# Mutating a nanobody against a Streptomyces STAS domain protein

The target, a STAS domain-containing protein from an unclassified Streptomyces: MSYDQPRIEVLLDQDEVRVVVLSGEFDIDNVEPVREVLTAAARDGVRRVVDVTRLVFADSSLLTTLLASRRDGPLVLAGPVPPQFAQLLRLSSAESVLEIAPTLDDARSFRPSPRRDP

The starting nanobody: QVQLVESGGGLVQAGGSLRLSCAASRSDVRIPLMGWYRQAPGKQRELVADILNIGFTNYADSVKGRFTIARDNAKNTAYLQMNSLKPEDTAVYYCNALDVRDGGRDLWGQGTQVTVSS

The predicted pose of the binder on its target:
């Protein structure tokens, strides 16, 4: 198998933020644990950050998992977003609905709604 | 404002088929994700199927191989073909769409009853 091994790392909560780091390649066969950890974080009431900087490949199953997870509460992606995933986001228009911070530090500081003035 | 209009429900015998439709009231808005959820009495609303604007689909395990979701992006309309219906499929089916405006608006239809008699 030439795929990079998928890895999901859940960092210890800091300042009521839970960071989930995704590394490697994700598809339908390995995306369910991502949904599980994000659902658990929402139930725990922490702000959720998904660090996507180490993704090598992600298909639509990861994308739809992230989009659906927004229904459980705010979700912020920490970039920079790797080129392959950035293209998927652009082609699907998902970049217009997913909050993407330029860095992990920016994502950790993000406060979702109520939105302040622009 | 965009509203979702659902149609196609009804009463059908087990083994029968139904086709649900869900049309957004405007065709000029971007909707990355459309799908159906269902809710039986006393249960939580659960995903049945969804489809990205770029054509990728996801299905609940309970409907795989029996239901097919499709969409017409020019009309912002999704279709759910439900074959080999079982009494366990009886529920109110709600269309859902993610509208890109204002960082993502989660739109819900009014619901359509599907009843499968044994």
């Amino acid at each position: 198998m030439s795929y990079d091994q998928p890895r999901i790392e859940v960092l210890l909560d800091q300042d009521e933020v839970r960071v989930v780091v995704l590394s490697g390649e994700f598809d339908i066969d390995n995306v369910e644990p991502v949904r599980e950890v994000l659902t658990a974080a929402a139930r725990d009431g922490v702000r959720r950050v998904v660090d996507v900087t180490r993704l090598v490949f992600a298909d639509s199953s990861l994308l739809t998992t992230l989009l659906a997870s927004r229904r459980d509460g705010p979700l912020v992606l920490a970039g920079p977003v790797p080129p392959q995933f950035a293209q998927l986001l652009r082609l699907s228009s998902a970049e217009s609905v997913l909050e993407i911070a330029p860095t992990l530090d920016d994502a950790r500081s993000f406060r979702p709604s109520p939105r302040r003035d622009p | 404002q965009v509203q979702l209009v659902e149609s196609g429900g009804g009463l059908v015998q087990a083994g029968g088929s139904l086709r649900l439709s869900c049309a957004a009231s405007r065709s000029d808005v971007r909707i990355p994700l459309m799908g159906w959820y269902r809710q039986a009495p006393g249960k939580q609303r659960e995903l049945v199927a969804d489809i990205l604007n770029i054509g990728f689909t996801n299905y609940a395990d309970s409907v795989k191989g029996r239901f097919t979701i499709a969409r017409d992006n020019a009309k912002n309309t999704a279709y759910l073909q439900m074959n080999s219906l079982k009494p366990e499929d009886t529920a109110v089916y709600y269309c859902n769409a993610l509208d890109v405006r204002d960082g993502g608006r989660d739109l819900w239809g009014q619901g359509t009853q599907v009843t499968v008699s044994s």

The site is mostly helical. One stretch of the target runs from Ser60 through Leu63, Thr64 and Leu67 to the positively charged Arg70 and Arg71, and another runs from Leu91 to Val97. All three of the nanobody's binding loops, CDR1 to CDR3, reach this surface.

Numbering is sequential along each chain and follows no antibody scheme. Every structure and outcome here is computed, and none comes from a binding experiment. Each design is built from and compared with the baseline, the best design so far.

## Gly103Asp

Problem: Would Gly103Asp disrupt binding to the target?

Solution: Yes, predicted binding is weaker. In CDR3, Gly103 hydrogen-bonds through its backbone to target Arg70. The mutant cannot be placed reliably on the target, so the cause is uncertain, though the loop may need glycine's flexibility. Gly103 stays.

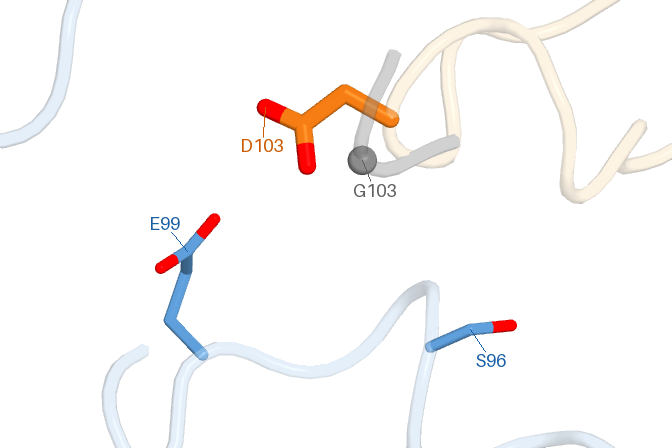
Gly103Asp near target Ser96 and Glu99, with the old residue gray, the new one orange and the target blue. The close-ups each come from a single predicted structure, whose polar contacts are dashed; the text goes by what most predictions agree on, which may be fewer bonds.

## Asn58Gln

Problem: Does Asn58Gln hurt the nanobody's binding?

Solution: No, it is predicted to help, and it enters the baseline. Both amides hydrogen-bond from CDR2 to target Thr64. Glutamine's extra length may ease the geometry, but the contacts alone don't explain the gain.

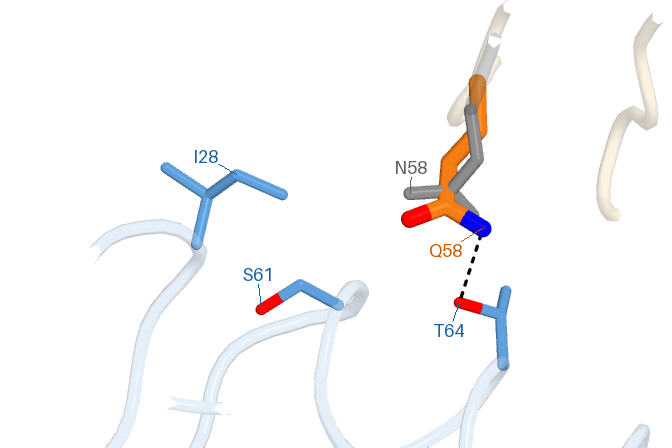
Asn58Gln with target Ile28, Ser61 and Thr64.

## Ile54Leu

Problem: How does Ile54Leu stack up against the baseline?

Solution: Ahead of it in predicted binding, so it carries forward. Either CDR2 side chain rests against target Leu91 and Ser92. Elsewhere, binder Leu33 gains contact with target Ala68, and binder Phe56 with target Ile28, suggesting that moving the side chain's branch lets the surfaces settle closer.

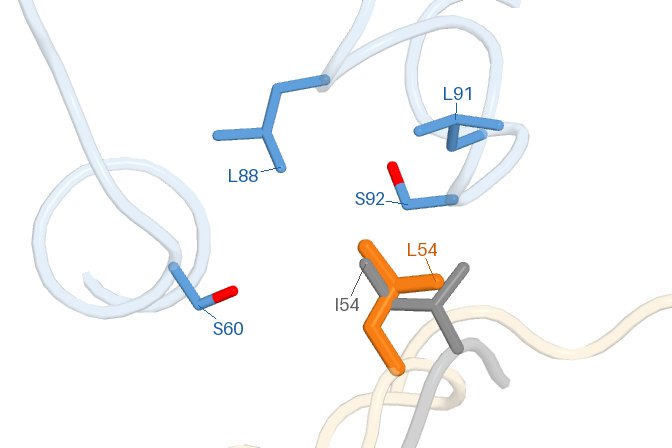
Ile54Leu with target Ser60, Leu88, Leu91 and Ser92.

## Asp50Glu + Asn96Tyr

Problem: Could Asp50Glu + Asn96Tyr weaken the interaction?

Solution: Unlikely; it is expected to stay similar. In CDR2, Asp50 only grazes target Thr64 and Ala68, whereas Glu50 packs against that threonine. In CDR3, Tyr96 still leans on target Arg71 but loses asparagine's hydrogen bond. Binder Asp106 gains a salt bridge to target Arg70, while binder Gln58 loses packing with target Thr64. These changes may cancel, and neither mutation is kept.

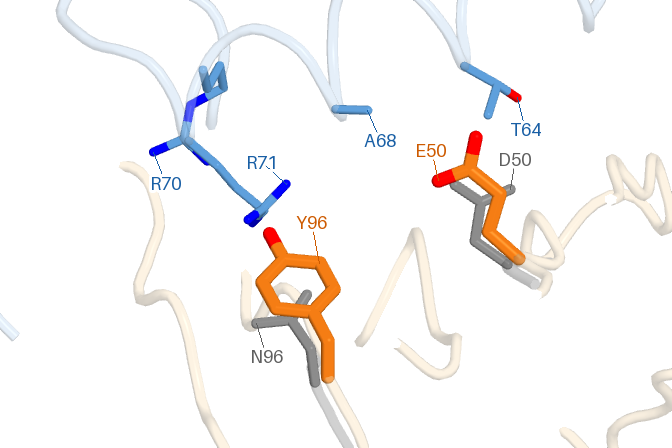
Asp50Glu + Asn96Tyr with target Thr64, Ala68, Arg70 and Arg71.

## Asn96Asp + Asp106Tyr

Problem: Would Asn96Asp + Asp106Tyr disrupt binding?

Solution: No, the pair enhances predicted binding, and both CDR3 mutations are kept. Asp96 turns a hydrogen bond with target Arg71 into a salt bridge. Where Asp106 hardly reaches target Arg70 and Arg71, Tyr106 lies against both and hydrogen-bonds to the backbone of target Leu67. Binder Gln58 loses packing with target Thr64. Arginine pairs well with both acids and aromatic rings, so either mutation could be responsible.

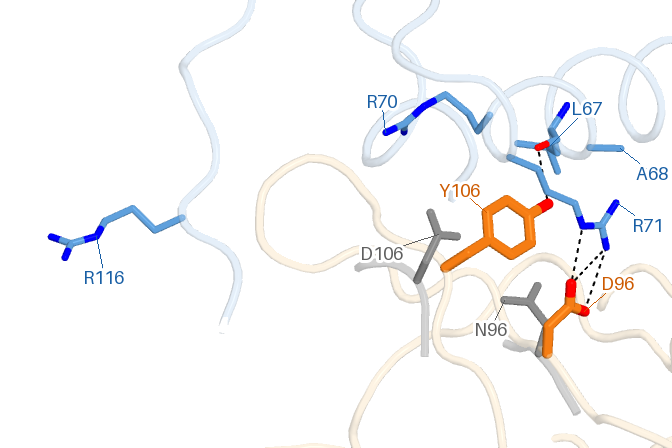
Asn96Asp + Asp106Tyr with target Leu67, Arg70 and Arg71.

## Phe56Leu + Gly104Arg

Problem: Does Phe56Leu + Gly104Arg hurt binding?

Solution: Yes, predicted binding suffers badly, and the pair is dropped. Phe56 in CDR2 covers target Ser60, Ser61 and Thr64, while the backbone of Gly104 in CDR3 hydrogen-bonds to target Arg70. No trustworthy complex emerges for the mutant. Losing the ring and adding positive charge near an arginine are both plausible causes.

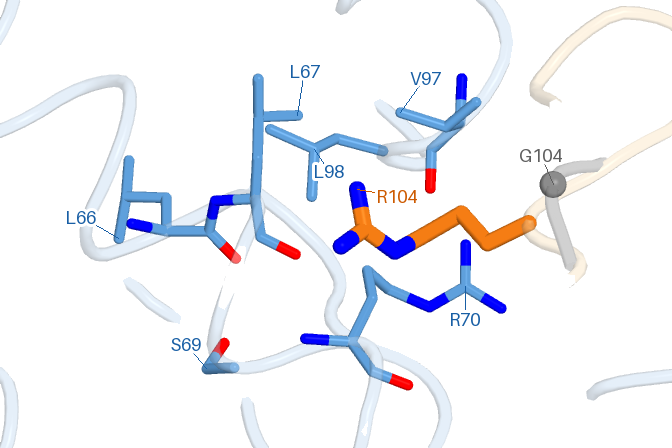
Gly104Arg overlaid on the baseline pose, near target Leu67, Arg70 and Val97.

## Ile31Phe

Problem: How does Ile31Phe compare with the baseline?

Solution: It comes out ahead in modelled binding and becomes the baseline. Neither side chain at this CDR1 position touches the target consistently, and binder Arg30 loses packing with target Ser93. The contacts don't explain the improvement, which might come from the loop's shape.

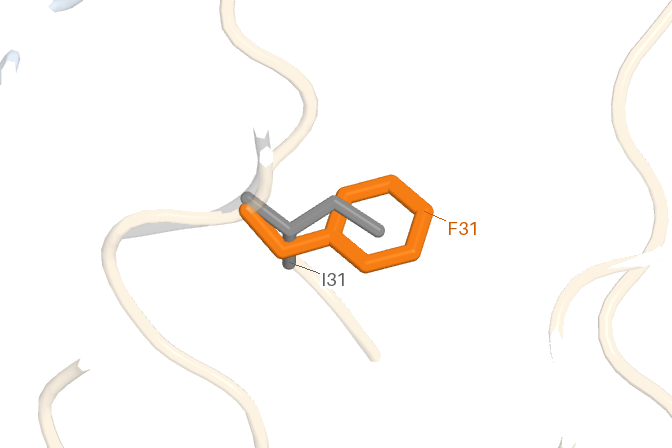
Ile31Phe, with no target residue close enough to draw.

## Pro32Arg

Problem: Could Pro32Arg weaken the interaction?

Solution: Yes, it is predicted to weaken it greatly. Pro32 in CDR1 sits against target Ser93, and the mutant has no dependable binding pose. A long, charged side chain may fit poorly where a compact, rigid ring sits. Pro32 stays.

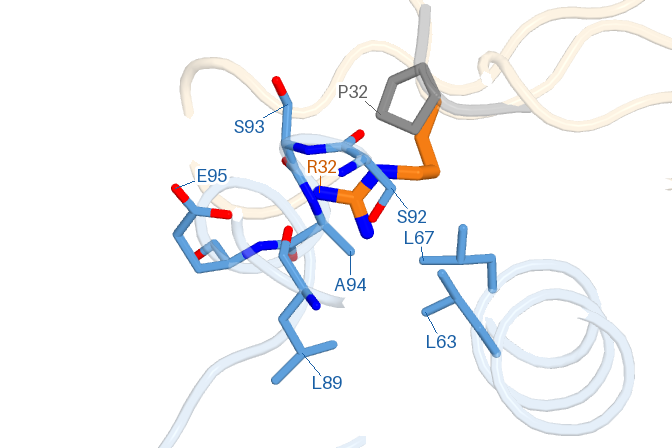
Pro32Arg overlaid on the baseline pose, near target Leu63, Leu67, Ser92 and Ser93.

## Asp99Asn

Problem: Would Asp99Asn disrupt binding?

Solution: Yes, computed binding falls, so Asp99 stays. Both CDR3 residues merely brush target Val97, which binder Pro32 now contacts. That doesn't account for the loss, though removing negative charge near an arginine-bearing site might.

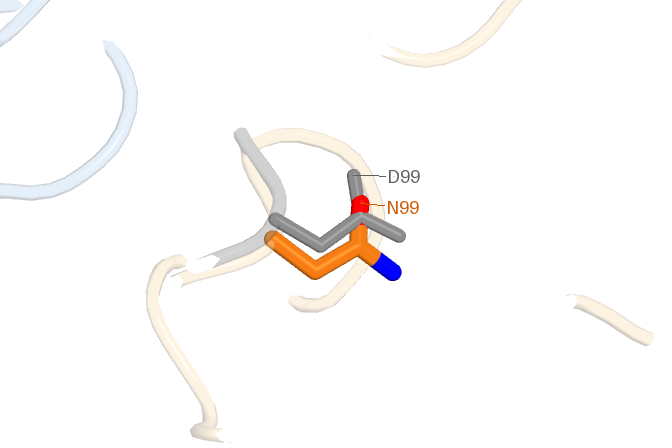
Asp99Asn, with no target residue near enough to show.

## Phe56Tyr

Problem: Does Phe56Tyr hurt binding?

Solution: No, predicted binding is essentially unchanged. The ring still covers target Ser60, Ser61 and Thr64, although contact with target Ile28 goes. The added hydroxyl brings no apparent benefit, and Phe56 stays.

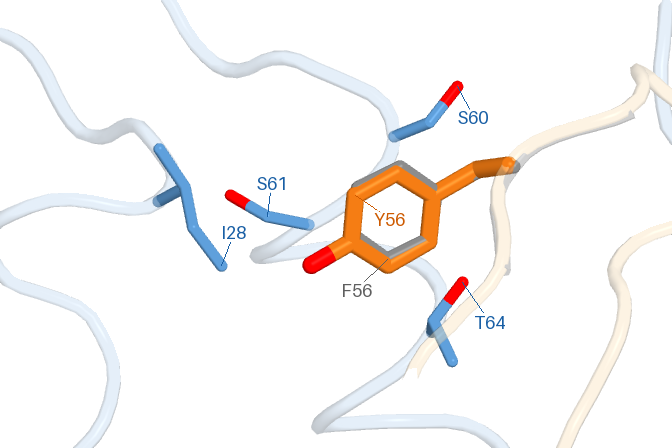
Phe56Tyr with target Ile28, Ser60, Ser61 and Thr64.

## Leu52Phe + Tyr106Asp

Problem: How does Leu52Phe + Tyr106Asp stack up against the baseline?

Solution: Far behind it in predicted binding. In CDR2, Phe52 keeps leucine's contacts with target Ser60 and Leu63 and adds target Leu67 and Ser92. Asp106 trades tyrosine's hold on target Leu67, Arg70 and Arg71 for a backbone hydrogen bond to target Arg116. Binder Val100 also slips off target Ser96. The missing tyrosine or the bulkier Phe52 could be to blame, and neither mutation is kept.

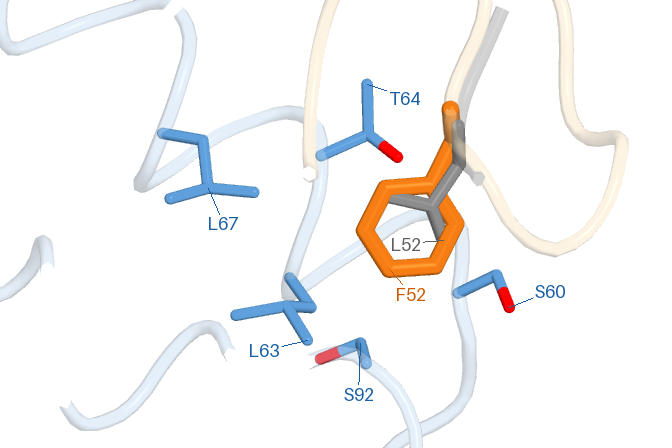
Leu52Phe with target Ser60, Leu63, Leu67 and Ser92.

## Leu98Val

Problem: Could Leu98Val weaken the interaction?

Solution: Yes, weaker binding is expected. Leu98 in CDR3 spans target Leu67 and Val97, while valine reaches only the latter. Binder Pro32 gains target Val97, but binder Val100 loses target Ser96. Leucine's length appears useful on this hydrophobic patch, and it stays.

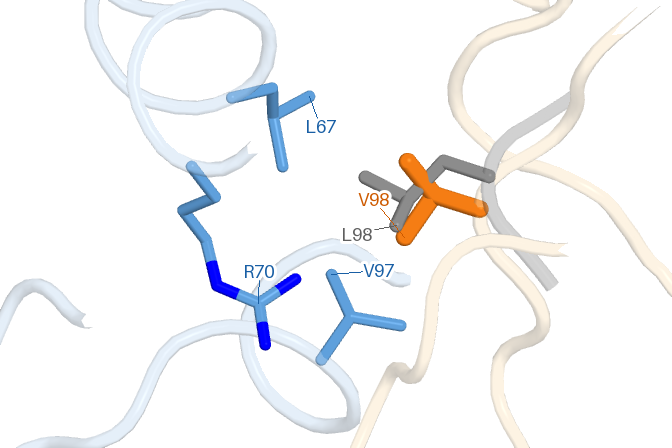
Leu98Val with target Leu67, Arg70 and Val97.

## Gly35Tyr

Problem: Would Gly35Tyr disrupt binding?

Solution: No, modelled binding looks undisturbed. Gly35 in CDR1 scarcely meets target Arg71, and tyrosine packs against it, but binder Asp50 loses its salt bridge to that arginine. Binder Leu33 shifts from target Ala68 to Thr64, binder Leu98 shifts from target Leu67 to Arg70, and binder Tyr106 gains a hydrogen bond to target Arg70. The trade seems even, and Gly35 stays.

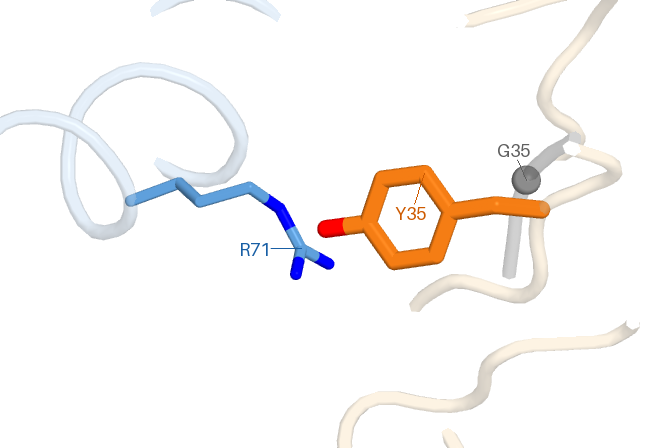
Gly35Tyr beside target Arg71.

## Gly35Asp + Leu54Phe

Problem: Does Gly35Asp + Leu54Phe hurt binding?

Solution: Yes, predicted binding drops sharply, and both are discarded. Asp35 forms a salt bridge with target Arg71 as binder Asp50 loses its own. Phe54 retains target Leu91 and Ser92 and adds Ser60. Binder Leu52 and Gln58 gain target Thr64 and Ser61 respectively, but binder Phe56 loses target Ile28 and Thr64. Either mutation may be displacing a well-placed neighbor.

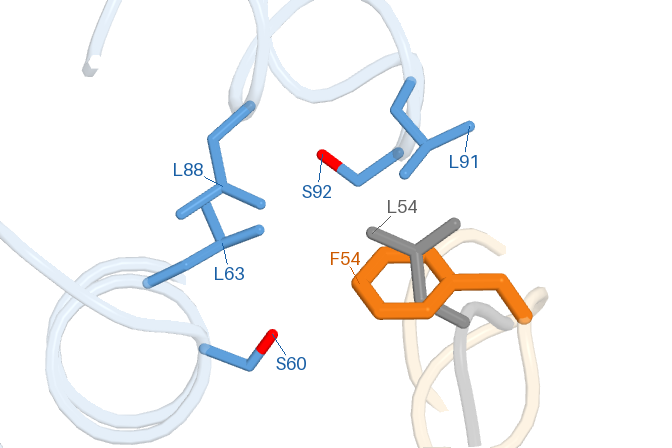
Leu54Phe with target Ser60, Leu91 and Ser92.

## Leu54Lys

Problem: Where does Leu54Lys stand against the baseline?

Solution: Far behind in computed binding, so Leu54 stays. Leucine nestles against target Leu91 and Ser92, whereas the mutant's placement is too uncertain to interpret. Burying a charge at this partly hydrophobic spot is probably costly.

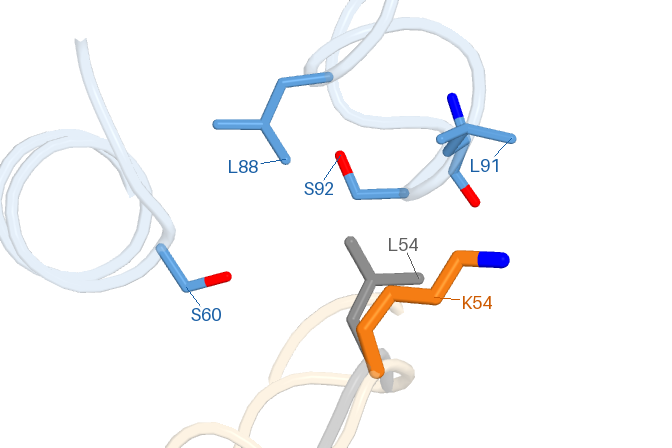
Leu54Lys overlaid on the baseline pose, near target Leu88, Leu91 and Ser92.

## Val100Ala

Problem: Could Val100Ala weaken the interaction?

Solution: Yes, the prediction is weaker binding. Val100 in CDR3 packs against target Ser96 and Val97, while alanine offers only a backbone hydrogen bond to that serine. A new salt bridge from binder Arg105 to target Asp117 apparently cannot replace the packing. Val100 stays.

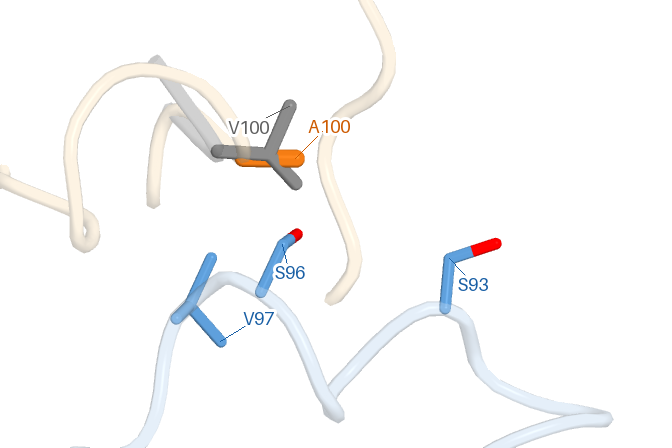
Val100Ala with target Ser93, Ser96 and Val97.

## Gly35Ser

Problem: Would Gly35Ser disrupt binding?

Solution: Yes, predicted binding declines, and Gly35 stays. Serine turns a glancing contact with target Arg71 into a hydrogen bond, which leaves the loss unexplained. Simple crowding is doubtful, since the larger tyrosine is tolerated.

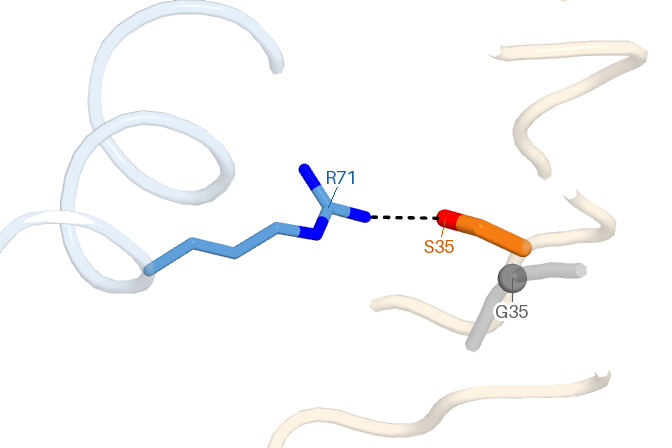
Gly35Ser beside target Arg71.

## Leu33Phe + Asn53His

Problem: Does Leu33Phe + Asn53His hurt binding?

Solution: Yes, the predicted damage is large, and the pair is rejected. Leu33 in CDR1 contacts target Leu67 and Ala68. Asn53 in CDR2 touches target Ser92 and hydrogen-bonds to its backbone. Either new ring might spoil a close fit, but the mutant yields no reliable structure and the effects cannot be separated.

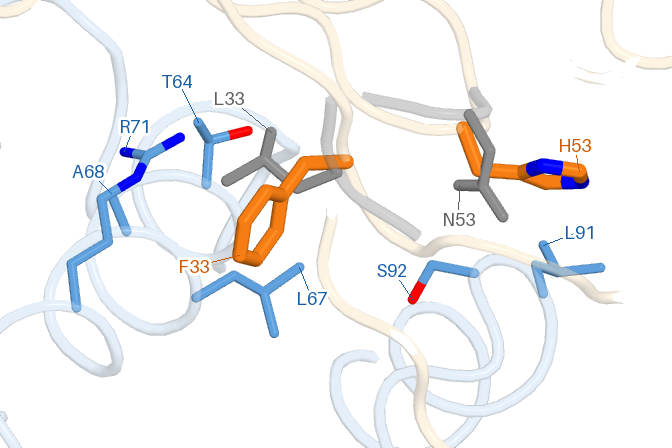
Leu33Phe + Asn53His overlaid on the baseline pose, near target Leu67, Ala68 and Ser92.

## The resulting design

The best design carries Ile31Phe + Ile54Leu + Asn58Gln + Asn96Asp + Asp106Tyr. Its predicted binding is far better than the starting nanobody's, and its interface is modelled with confidence.

Its sequence: QVQLVESGGGLVQAGGSLRLSCAASRSDVRFPLMGWYRQAPGKQRELVADILNLGFTQYADSVKGRFTIARDNAKNTAYLQMNSLKPEDTAVYYCDALDVRDGGRYLWGQGTQVTVSS

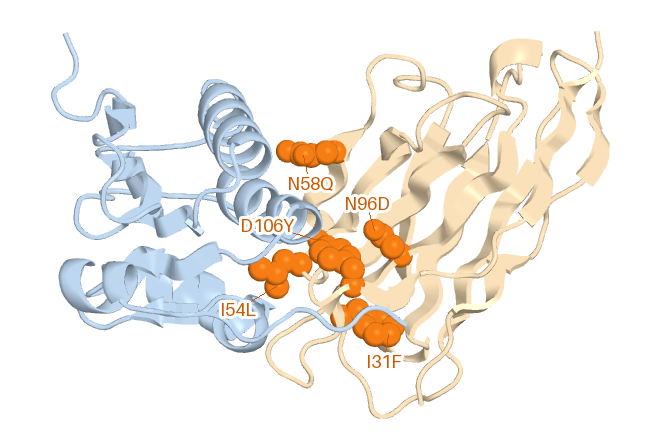
The final complex, with the target pale blue, the binder pale orange and the mutated side chains as orange spheres.

## What this target wants

Around target Arg70 and Arg71, the predictions favor acids alongside aromatic rings. Binder Asp50 and Asp96 form salt bridges with target Arg71, framework Tyr37 hydrogen-bonds to it, and binder Tyr106 lies against both arginines.

Elsewhere they favor medium-sized hydrophobic side chains: binder Leu33 and Leu98 on target Leu67, binder Leu52 on target Leu63, binder Leu54 on target Leu91, and binder Val100 on target Val97. Binder position 56 accepts phenylalanine or tyrosine, while binder Arg30, Pro32 and Asn53 hold the target's Ser92–Ser93 stretch. Binder Phe31 and Gln58 are also favored, for unclear reasons.

On the binder, the predictions argue against shortening Leu98 or Val100, putting positive charge at 32 or 54, neutralizing Asp99, or swapping Gly103 for aspartate. An added hydrogen bond or salt bridge is no guarantee of better predicted binding, especially when an existing contact is lost along the way.